# Designing a helical minibinder against a ferric uptake regulator family protein

This site on a ferric uptake regulator family protein from Priestia mixes exposed aromatic rings with charged side chains, mostly lysines. A binder has to cover the nonpolar surface without stranding those charges away from water or a partner.

Target sequence: MTQEDYLFYLRKKNYTITSQRKILINYFYNNREKAVSAKKIISNLKKTNKKISFDTIYKNLNLFVNIQILECEKIDGEKHFNLGNPIFKG

Starting design, a 69-residue minibinder: SSNLSESTRQEMQDIGSRIAAIADAIFAELMELKEKLEGEGSEEEVEAVERLLDALMDFEFRIMDAIYD

In silico complex, binder last:
């Protein structure tokens, strides 16, 4: 799936494509080779996007896992995230 | 979670949002302090601020997990 495919899938699921959601999808697309820890995600995103909040990051990570844009696993007690492969069916 | 009233769940989420806002403000202050210390070449102090930033991130995720899980 391309980055645009993930954005299209998000819209198909009736979610607004906000700038914060674009930032998150772009981040994971550029880091898709391995799972990334929650702390590394927060640190990197807040460094490059100083106005993005913890609340925004957390809620969208959970949303993206719930709709299968992301997959989540625990490694040494910390959540790690990577791009999923949601199938567009319609 | 299954035994929480809707009003209790909402109150917990409201408190969680307030905690997140406070954490964001503290994160910004610590980042400003870190940048100042980096400009002064204070390596040990930078590392101490980085440990605080790490602890704040762990705290916030644990709080959000407890409220929304």
């Amino acid at each position: 799936m391309t980055q645009e495919d993930y954005l299209f899938y998000l819209r198909k699921k009736n979610y607004t494509i906000t700038s914060q959601r674009k930032i998150l999808i772009n981040y994971f697309y550029n880091n898709r080779e391995k799972a990334v820890s929650a702390k590394k995600i927060i640190s990197n995103l807040k460094k490059t996007n100083k106005k993005i909040s913890f609340d925004t990051i957390y809620k969208n990570l959970n949303l993206f896992v719930n709709i299968q844009i992301l997959e989540c696993e625990k490694i040494d007690g910390e959540k790690h995230f990577n791009l999923g492969n949601p199938i567009f069916k319609g | 979670s299954s035994n929480l009233s809707e009003s209790t769940r909402q109150e917990m989420q409201d408190i969680g949002s307030r905690i997140a806002a406070i954490a964001d403000a503290i994160f910004a202050e610590l980042m400003e302090l870190k940048e100042k210390l980096e400009g002064e070449g204070s390596e040990e102090e930078v590392e101490a601020v980085e440990r605080l930033l790490d602890a704040l991130m762990d705290f916030e995720f644990r709080i959000m997990d407890a409220i929304y899980d």

All structures and binding outcomes here are computed, not measured. Each round edits the working design, the best binder so far, and is compared with it.

## The surface around target F54

In round 1, S17Y+M57E+E60R is predicted to be strongly unfavorable for binding. Binder M57 originally lies against target K39, I42, S43 and F54, so a charge there plausibly disrupts nonpolar packing. The variant has no reliable bound structure to confirm this.

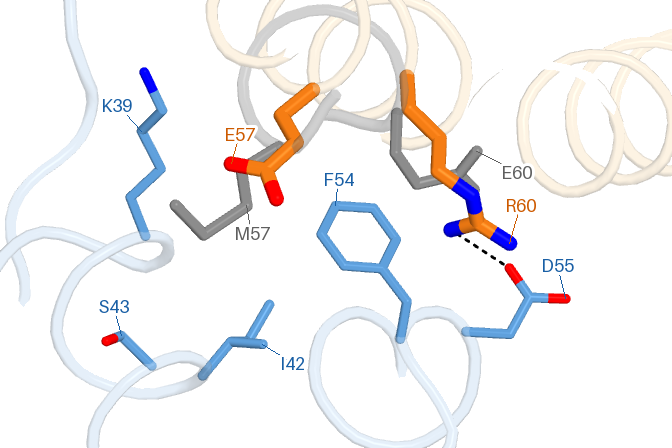
Binder M57E and E60R near target I42, F54 and D55, with old side chains gray, new ones orange and target residues blue. The close-ups each come from a single predicted structure, whose polar contacts are dashed; the text goes by what most predictions agree on, which may be fewer bonds.

Round 2 gives the A23E+E35L+D69E variant, which is expected to bind worse. It puts a charge where binder A23 meets target F54 and removes the acid that pairs with target K50. Either could hurt, but its placement is uncertain.

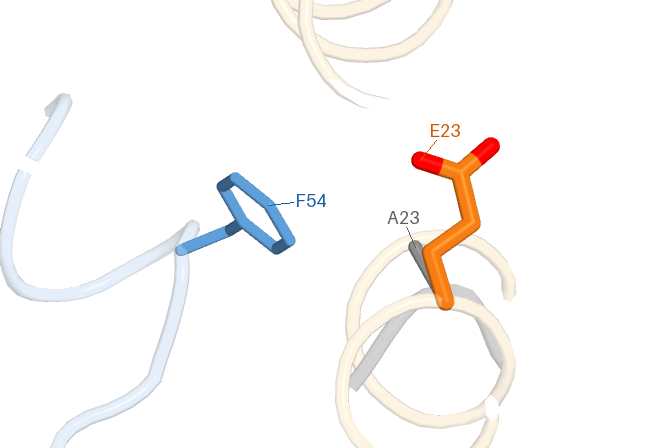
Binder A23E beside target F54.

For D54K+E60Y in round 3, predicted affinity is lower than the working design's. Binder Y60 packs against target F54 and Y58 and adds hydrogen bonds to the target backbone. The charge reversal at binder position 54 breaks a salt bridge to target K39, which may outweigh those gains.

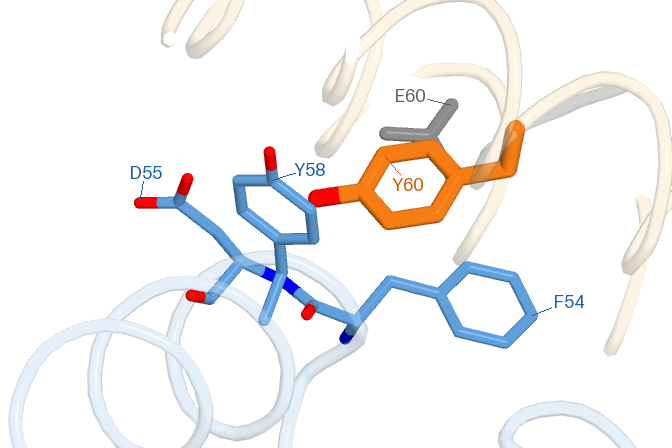
Binder E60Y with target F54, D55 and Y58.

According to the structural model, round 4's A23K+D24W+F27N sharply decreases binding. All three original residues touch target F54, and binder D24 also hydrogen bonds to its backbone and pairs with target K46. Tryptophan cannot replace that carboxylate chemistry, although no dependable pose singles out a cause.

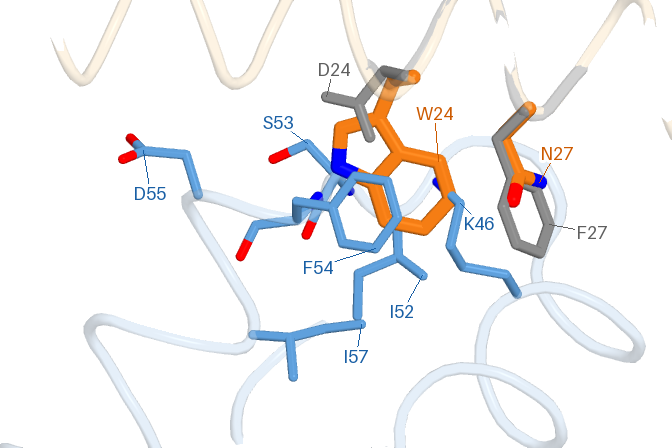
Binder D24W and F27N, laid onto the earlier design's pose, near target K46, S53 and F54.

With A20Q+A23L+F61Y in place in round 5, the binder is predicted to underperform the working design. Two alanines near target F54 grow, and the ring against target A38, I42 and Y58 gains a hydroxyl. Crowding is possible, but the bound arrangement is unresolved.

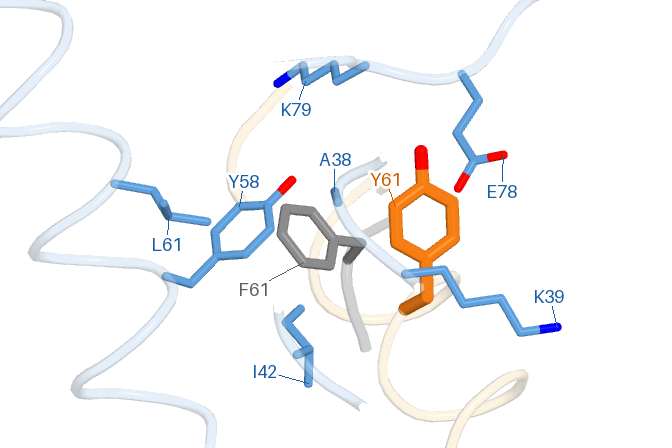
Binder F61Y near target A38, I42 and Y58.

If A20N+E60Q+F61L is applied, as in round 6, computed binding rises substantially. Where alanine only grazed the target, binder N20 packs against target F54 and hydrogen bonds to target D55. Binder Q60 keeps its contact with target F54 while shedding a charge, and binder L61 reaches that ring while retaining target A38, I42 and Y58. A better fit around the ring may explain the gain, though no edit is isolated. All three enter the working design.

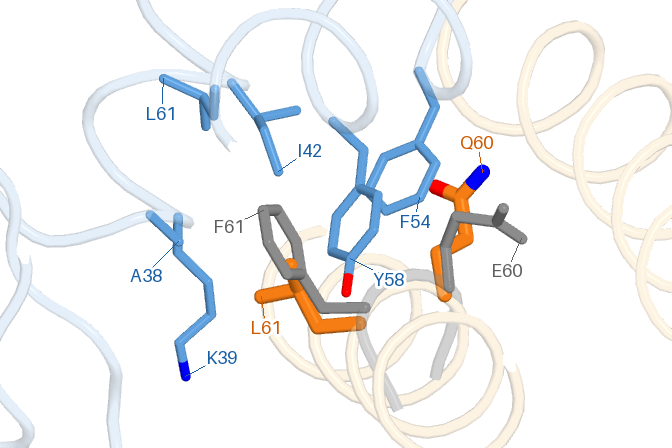
Binder F61L and E60Q with target A38, I42, F54 and Y58.

## Target Y58 and the surrounding lysines

In round 7, Q13M+F27Y is predicted to be favorable for binding, and both edits carry forward. Binder M13 makes no lasting contact, while binder Y27 keeps target K46 but leaves target S43. The benefit may be indirect, since binder S17 gains a hydrogen bond to target K59 and binder Y68 reaches target N62.

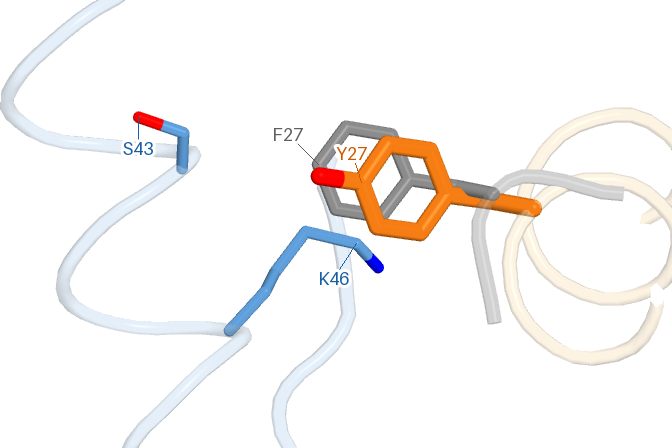
Binder F27Y beside target S43 and K46.

Round 8's M57L+Q60I+D69Y variant is expected to bind much worse. Binder position 57 loses target I42 and S43, position 60 leaves target F54, and position 69 gives up its salt bridge to target K79. Binder L61 also loses both target rings, suggesting a broadly disturbed fit.

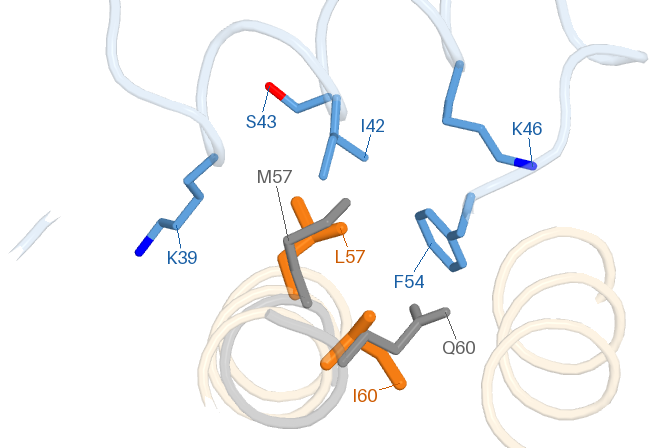
Binder M57L and Q60I near target K39, I42, S43 and F54.

For Y27Q+M64L+D69L in round 9, modelled affinity is far lower. The edits remove the ring against target K46, the methionine spanning target F54 and Y58, and an acid paired with target K79. The variant cannot be placed reliably, so its contacts offer no explanation.

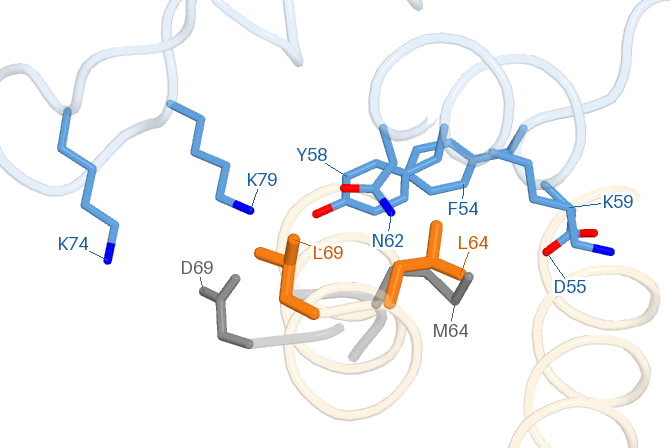
Binder M64L and D69L near target F54, Y58 and K79.

In the model, round 10's E35F+D58A+L61A greatly decreases binding. Salt bridges to target K50 and K39 disappear. Binder A61 only brushes target Y58, whereas leucine packed against target A38, K39, F54 and Y58. Lost charge pairing and lost bulk probably both contribute.

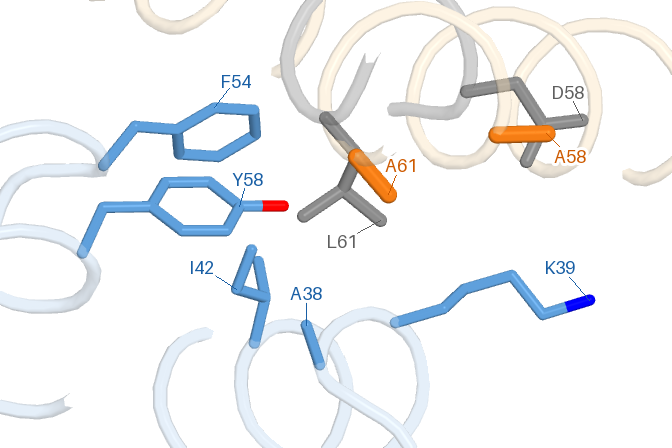
Binder L61A and D58A with target A38, K39, F54 and Y58.

With D58G+D65N+Y68A in round 11, the binder is predicted to fall behind the working design. Binder N65 still hydrogen bonds to target Y58 but, being neutral, forms no salt bridge with target K79. Glycine forfeits a bridge to target K39, and alanine scarcely reaches target Y58.

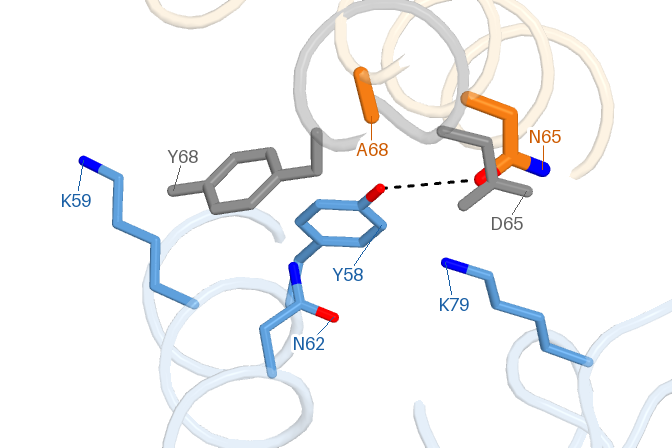
Binder D65N and Y68A near target Y58, N62 and K79.

Applying A23G+Y27F+M57L in round 12 raises computed binding, and all three edits are kept. Binder L57 now retains methionine's partners, so leucine itself need not explain round 8. Binder G23 has no stable contact. Binder F27 and M31 gain packing against target K47, and binder E50 forms a salt bridge with it. Engaging this lysine may supply the gain, despite the positive binder K34 nearby.

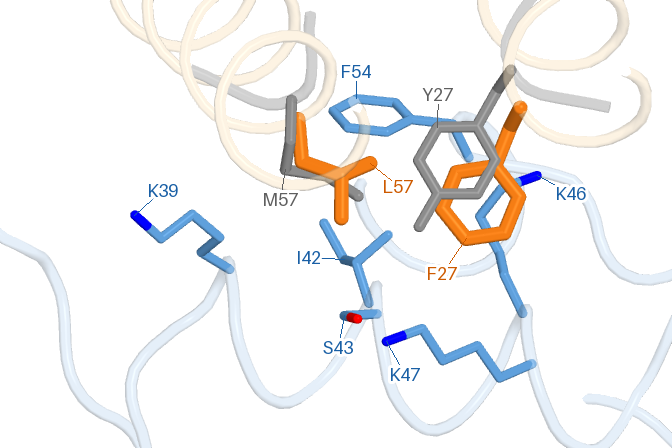
Binder M57L and Y27F with target I42, K46, K47 and F54.

## Binder position 60 and target F54 and D55

In round 13, N20Y+D54G+Q60V is predicted to be strongly unfavorable. Binder Y20 touches target D55 without asparagine's hydrogen bond, and binder G54 cannot pair with target K39. Binder V60 still meets target F54, so the polar losses are a plausible cause.

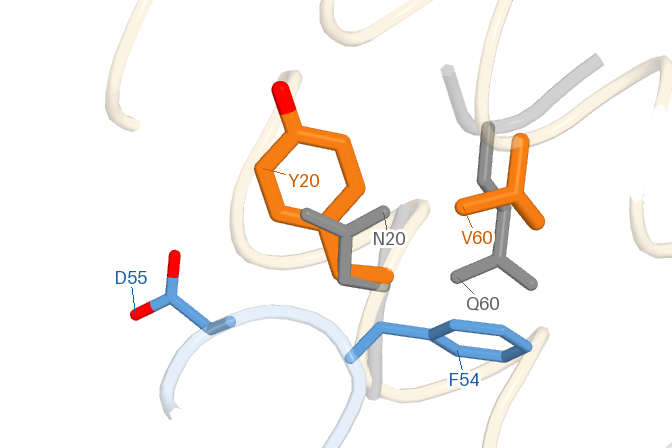
Binder N20Y and Q60V beside target F54 and D55.

The E50K+Q60M+D69N variant of round 14 is expected to bind far worse. Salt bridges to target K47 and K79 vanish. Binder M60 stays against target F54 and binder N69 hydrogen bonds to target Y58, apparently too little compensation on such a positive surface.

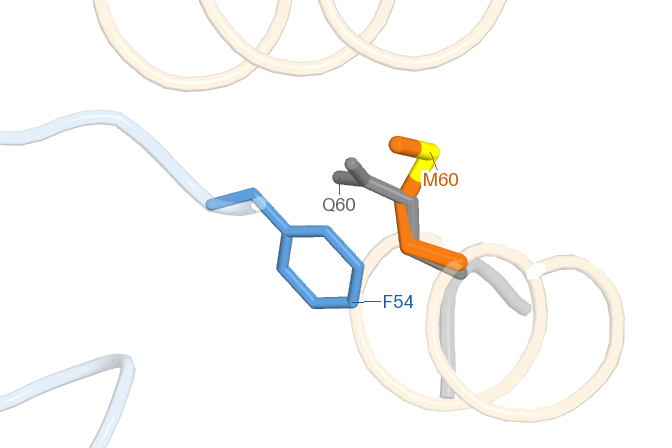
Binder Q60M beside target F54.

For N20S+Q60R+L61F in round 15, predicted affinity is much lower, even though binder R60 gains a salt bridge to target D55. Binder S20 keeps the hydrogen bond to that aspartate but loses asparagine's packing, and binder F61 misses target K39. Binder S17 and D24 also lose hydrogen bonds, suggesting that the first helix sits less well.

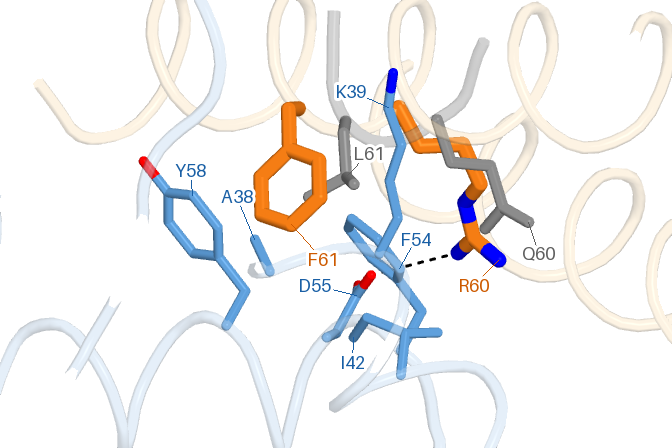
Binder L61F and Q60R near target K39, F54, D55 and Y58.

## The packing face of the second helix

According to the model, round 16's I22K+Y68D leaves binding about the same, and the working design is unchanged. Binder position 22 has no steady contact before or after. Binder D68 still packs against target Y58 and adds a hydrogen bond, so a ring appears dispensable here.

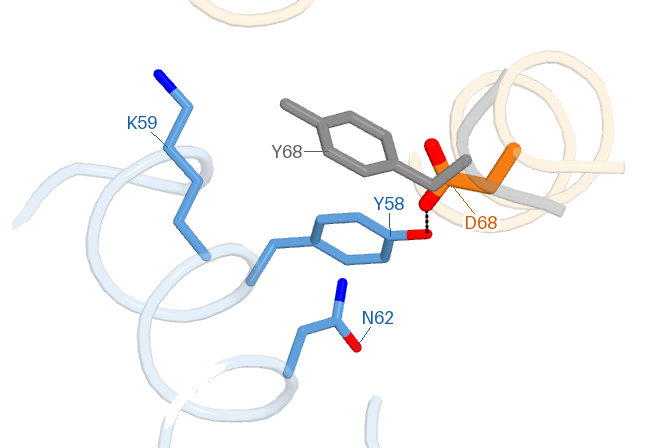
Binder Y68D with target Y58, K59 and N62.

With L57S+L61M in round 17, the binder is predicted to fall far short of the working design. Binder S57 gains a hydrogen bond to the backbone of target S43 but loses target F54, while binder M61 loses target K39 and I42. The new bond seemingly cannot replace the leucines' nonpolar coverage.

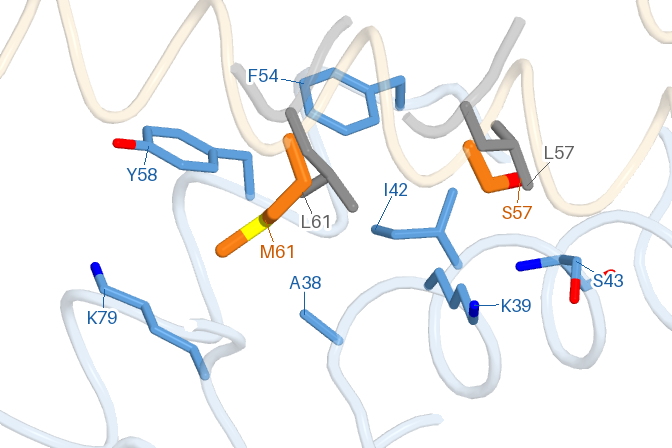
Binder L61M and L57S near target K39, I42, S43 and F54.

If K34S+L61F is applied, as in round 18, computed binding goes down. Serine removes a like charge near target K47, and phenylalanine keeps leucine's partners. Binder F27 shifts from target K47 to S43, but the contacts do not clearly explain the decline.

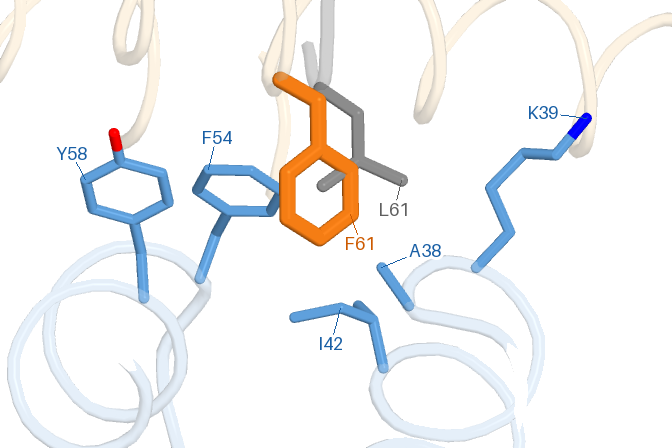
Binder L61F with target A38, K39, I42, F54 and Y58.

## What the target wants from a binder

The best design comes from round 12 and is predicted to bind far better than the start. It carries Q13M+A20N+A23G+M57L+E60Q+F61L, with position 27 back at phenylalanine.

Final sequence: SSNLSESTRQEMMDIGSRINAIGDAIFAELMELKEKLEGEGSEEEVEAVERLLDALLDFQLRIMDAIYD

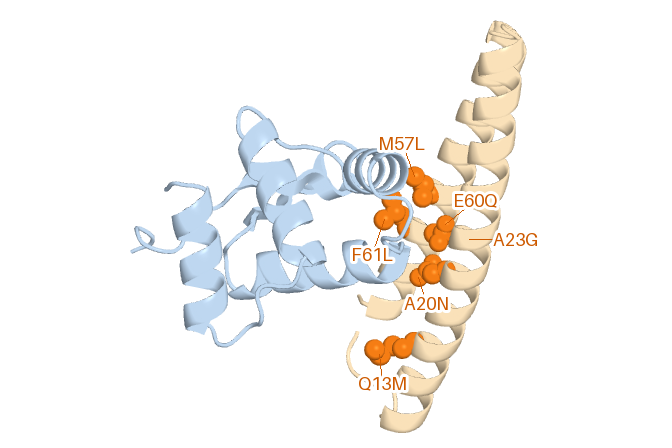
The whole final complex, with the target pale blue, the binder pale orange and side chains that differ from the start as orange spheres.

Because edits come in groups, preferences at single positions are inferences. The predictions favor a nonpolar center of binder L57, L61 and M64 over target I42, F54 and Y58. Beside it they favor neutral amides, with binder N20 hydrogen bonding to target D55 and binder Q60 against target F54. An aromatic ring at binder position 27 suits the long side chains of target K46 and K47.

Around this center, the predictions favor acids facing lysines: binder D24 with target K46, binder E50 with target K47, binder D54 and D58 with target K39, and binder D65 and D69 with target K79. Binder position 68 tolerates tyrosine or aspartate. The predictions disfavor designs that strip or reverse those acids, make binder position 57 polar, replace the amides, or exchange binder L61 for alanine, methionine or an aromatic residue.